Q: A phenylalanine stands out from a strand of the target, the Calx-beta domain of human sodium/calcium exchanger 1. How does the starting nanobody meet it?

Target: ATVTIFDDDHAGIFTFEEPVTHVSESIGIMEVKVLRTSGARGNVIVPYKTIEGTARGGGEDFEDTCGELEFQNDEIVKTISVKVIDDEEYEKNKTFFLEIG

Starting nanobody: EVQVVESGGGLVQPGGSLRLSCAASGFTLPFSLFDVAWYRQAPGNQHERVAIIESDGSTDYRDSVKGRFTISRDNAKNTGYLQMNSLKSEDTAVYYCATWPAPDGYVVIGTPYWGQGTQVTVSS

A: Numbering each chain sequentially, that is target F97, touched by binder W100, I109 and P112. The binder's CDR3 loop pairs its backbone with target stretches P19 to V23 and K94 to L98, while its framework and CDR2 meet target I51 to R56. All structures and effects on binding here are computed, not measured.

Q: The first candidate is Y106F. In CDR3, Y106 touches target V23, K94 and F96 and hydrogen-bonds to the D61 backbone. How is the bound state affected?

A: It is predicted to be essentially unaltered, so Y106 stays. Phenylalanine loses the D61 bond but still touches those other residues, suggesting the hydroxyl is dispensable.

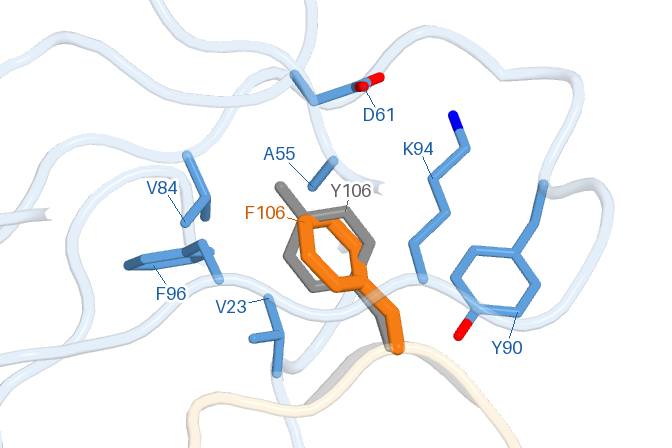
Y106F, with the old side chain gray, the new one orange, and target residues including V23, D61 and F96 blue. The close-ups each come from a single predicted structure, whose polar contacts are dashed; the description keeps to bonds found in a majority of the models.

Q: Next, CDR3 takes P101E, P103Y, Y106F and I109A together. P101 has no lasting contact, P103 meets target N93 to T95, Y106 sits as before, and I109 touches target V20 and F97. Could these cost some grip?

A: No, the predicted grip tightens, making this the best design so far. Y103 reaches target V20, F106 stays against V23 and F96, A109 retains F97, and E101 finds no partner. No single mutation can take the credit.

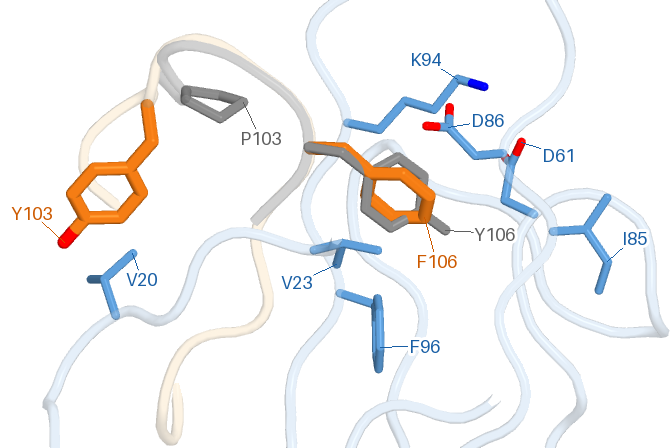
Y106F and P103Y with target V20, V23, K94 and F96.

Q: A109 touches target F97 and pairs with the F96 and L98 backbone. Would A109D make binding worse or better?

A: Worse, by prediction, so alanine stays. Aspartate keeps those contacts, but a charge beside the aromatic F97 is probably costly to strip of water.

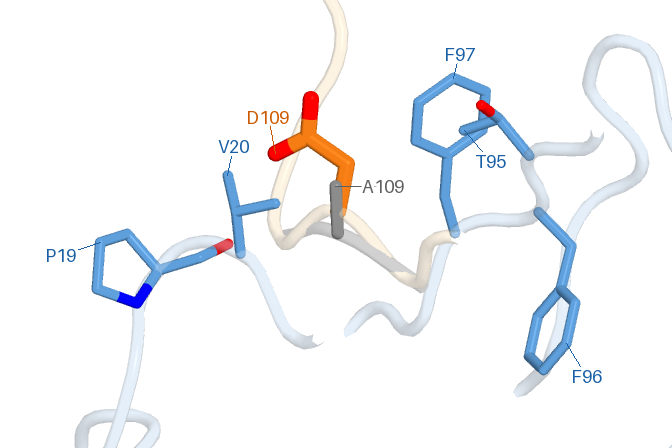
A109D with target V20, F96 and F97.

Q: After A109V, at that same spot beside target F97, how well does the nanobody bind?

A: About as well as before in the model, so A109 remains. Valine adds contact with target V20, but binder V108 loses target L98, perhaps offsetting it.

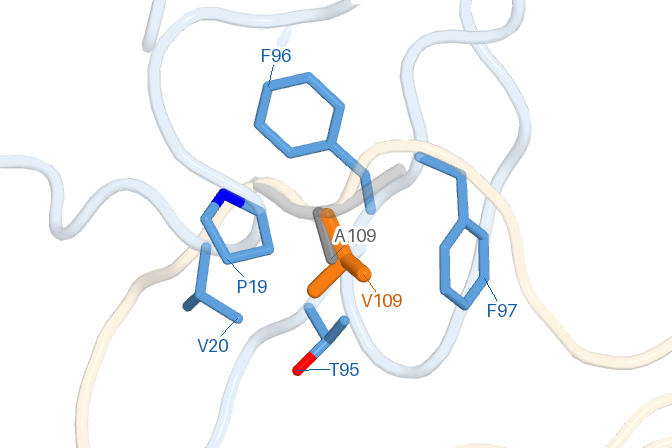
A109V with target V20, T95 and F97.

Q: In CDR3, G105 bonds through its backbone to target N93 and K94. With G105E as the only difference, would binding remain the same?

A: Yes, roughly, the predictions say, and glycine is kept. Glutamate hydrogen-bonds to target H22, while its backbone pairing moves from K94 to K92, apparently an even trade.

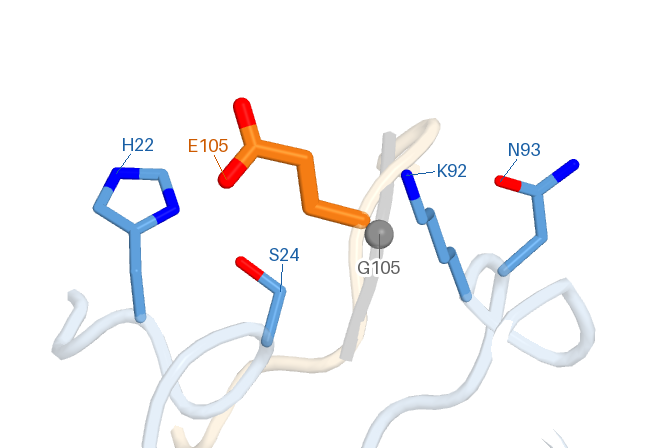
G105E with target H22, K92 and N93.

Q: What does A109W, replacing the methyl group against target F97, do to the bound state?

A: The modelled complex is destabilised, and the mutation is dropped. Tryptophan reaches target V20 and T95, but binder Y103 and V107 lose V20, so its bulk may crowd them.

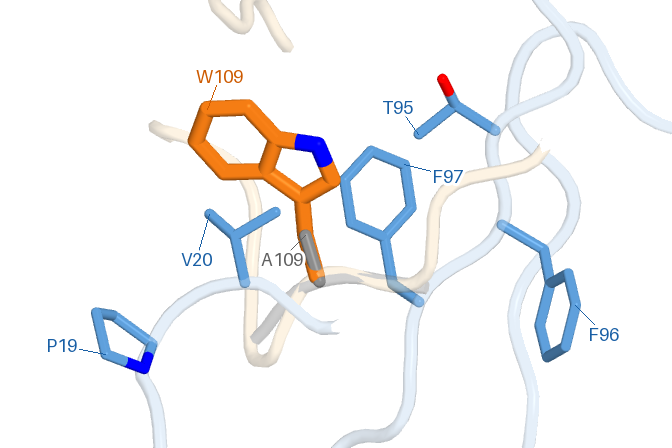
A109W with target V20, T95 and F97.

Q: T111 in CDR3 only grazes target L98 and E99. Could T111S loosen the grip?

A: No, the computed grip tightens slightly, and this becomes the best design so far. Both S111 and binder W114 gain hydrogen bonds to target E99. Removing the methyl may let these polar groups align.

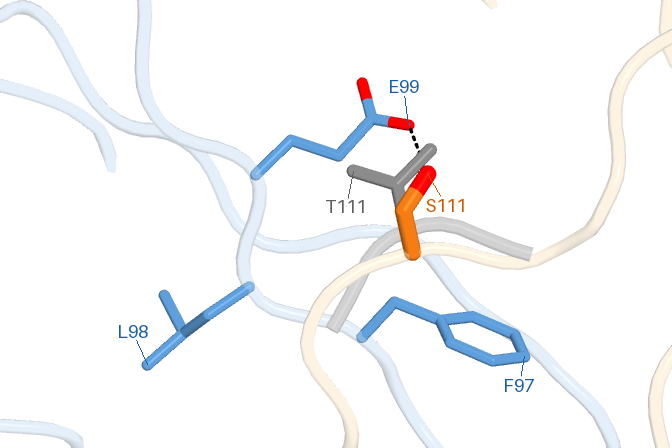
T111S with target F97, L98 and E99.

Q: F106 rests against target V23, D61, K94 and F96. Would the reversal F106Y be worse or better?

A: Neither, in predicted binding, so F106 stays. Tyrosine restores the bond to the target's D61 backbone, again suggesting that the ring matters more than the hydroxyl.

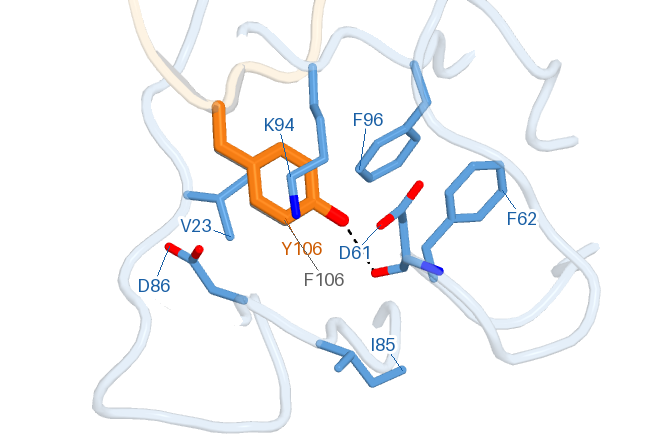
F106Y with target V23, D61, K94 and F96.

Q: How well does it bind after F106D replaces that ring beside target V23 and F96?

A: Probably less well, though the prediction is uncertain, and F106 is retained. Aspartate keeps its backbone pairing with target V23 but loses the ring's packing and lies near target E25, which may repel it.

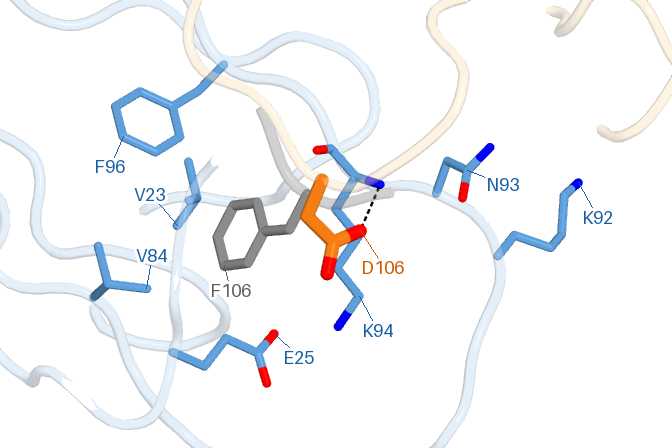
F106D with target V23, E25, K94 and F96.

Q: Another candidate combines W100M, G105Y, G110V and S111R in CDR3. W100 touches target G53 and F97, G105 and G110 pair with target K94 and P19 respectively, and S111 bonds to target E99. Would binding remain the same?

A: No, it is predicted to fall sharply, and none is kept. M100 retains F97, Y105 meets target V20 and H22, and R111 forms a salt bridge with E99, but the glycines' backbone bonds disappear. Added side chains may disrupt the pairing, although no mutation is isolated.

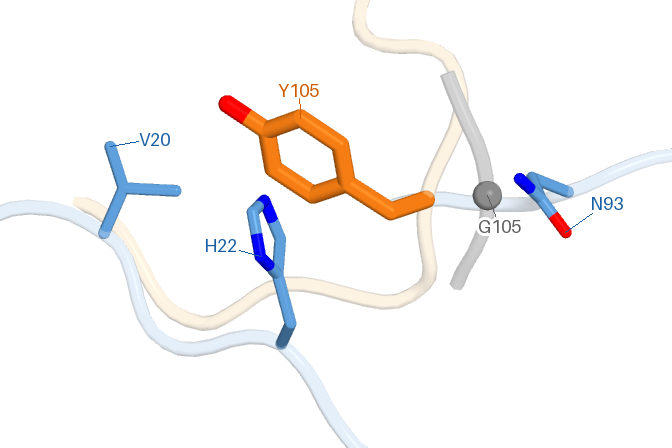
G105Y with target V20, H22 and N93.

Q: Consider L33R in CDR1 and S55A in CDR2, where neither old residue holds the target, with D104P and A109G in CDR3. D104's backbone bonds to target H22, and A109 touches target F97. What happens to the bound state?

A: It is computed to be less stable, so all are discarded. R33 and A55 of the binder make no lasting contact, P104 loses the H22 bond, and G109 loses target F97 and L98. The CDR3 losses are plausible causes, but this candidate cannot separate them.

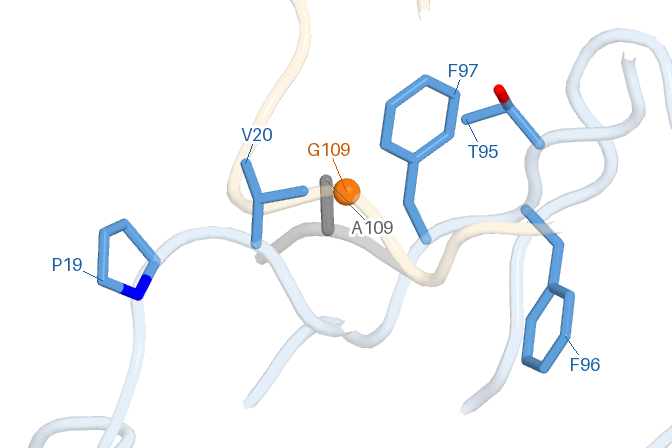
A109G with target V20, F96 and F97.

Q: V107 in CDR3 lies against target V20, H22 and T95. Could V107Y cost some grip?

A: No, the expected grip stays about the same, and valine remains. Tyrosine trades target T95 for T21 and preserves backbone pairing with K94 and F96, which may matter more than side-chain size here.

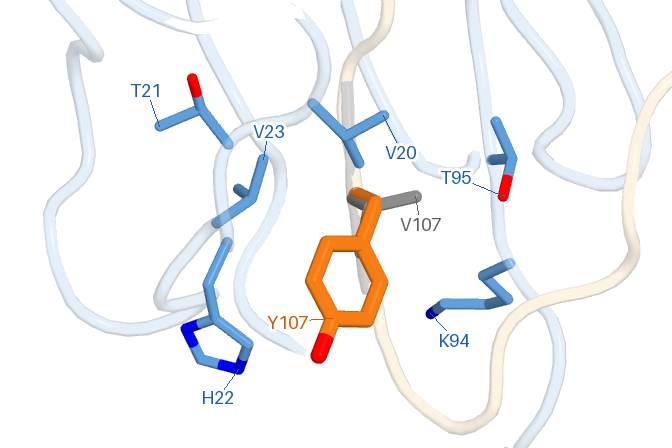
V107Y with target V20, T21, H22 and T95.

Q: Would A109M, lengthening the side chain beside target F97, make binding worse or better?

A: Slightly better in the model, making it the best design so far. Methionine adds target V20 and T95, while binder Y103 and V107 keep V20. Its flexible chain probably fits where rigid tryptophan crowds.

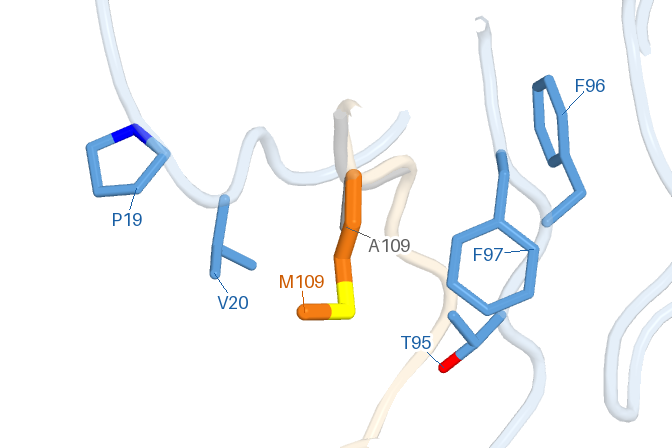
A109M with target V20, T95 and F97.

Q: M109 now touches target V20, T95 and F97. After M109G, how well does the nanobody bind?

A: Less well, by prediction, so methionine stays. Glycine keeps only the backbone pairing with target F96. A side chain likely both supplies packing and steadies the pairing with L98.

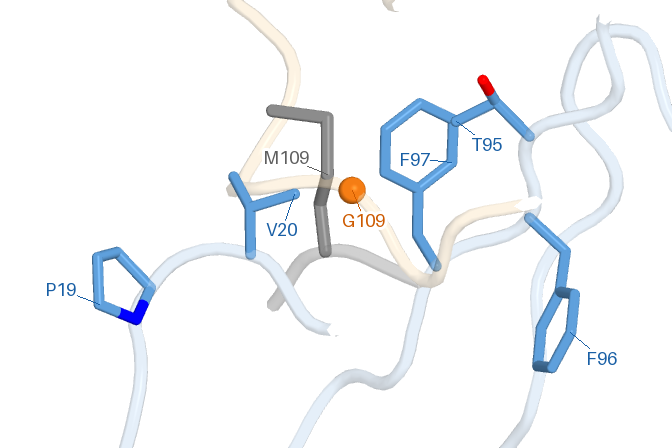
M109G with target V20, T95, F96 and F97.

Q: Take F106Q, V108N, M109L and P112M in CDR3. F106 touches target V23 and F96, V108 meets target T21, M30, F96 and F97, and M109 and P112 also contact F97. Would binding remain the same?

A: No, predicted binding drops greatly, and the candidate is set aside. The backbone pairing shifts: Q106 pairs with target K94 and F96, N108 with F96, and L109 with P19, while M112 touches target I51 and F97. Polar replacements for hydrophobic anchors may let the loop slip, but the blame cannot be assigned individually.

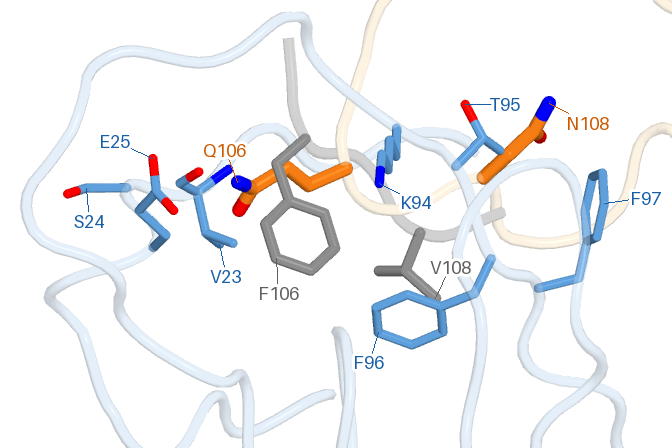
F106Q and V108N with target V23, E25, K94, F96 and F97.

Q: Which design is best overall?

A: The one carrying P101E, P103Y, Y106F, I109M and T111S relative to the start, which it far surpasses in predicted binding. Its modelled interface is a confident one.

Final nanobody: EVQVVESGGGLVQPGGSLRLSCAASGFTLPFSLFDVAWYRQAPGNQHERVAIIESDGSTDYRDSVKGRFTISRDNAKNTGYLQMNSLKSEDTAVYYCATWEAYDGFVVMGSPYWGQGTQVTVSS

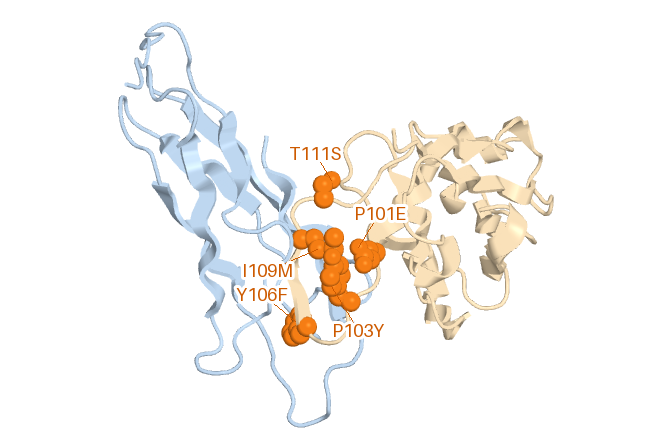
The final complex, with the target pale blue, the binder pale orange, and side chains that differ from the start as orange spheres.

Q: What does this target want from a binder?

A: The predictions favor a CDR3 whose backbone pairs with target T21 and V23 on one side and K94 to E99 on the other. Binder position 106 suits an aromatic ring against target V23 and F96, while 107 accepts valine or tyrosine. Position 109 suits a small or medium nonpolar side chain by target F97, with methionine slightly ahead, and serine at 111 offers a hydrogen bond to target E99.

The best design also keeps binder V108 against target M30 and F96, W100 and P112 against target F97, and D60 in a salt bridge with target R56, though their separate contributions are unknown.

The predictions disfavor aspartate, glycine or tryptophan at binder 109, and probably aspartate at 106. More tentatively, since the evidence comes from combined mutations, they warn against making both 106 and 108 polar, or putting bulky residues in place of both G105 and G110.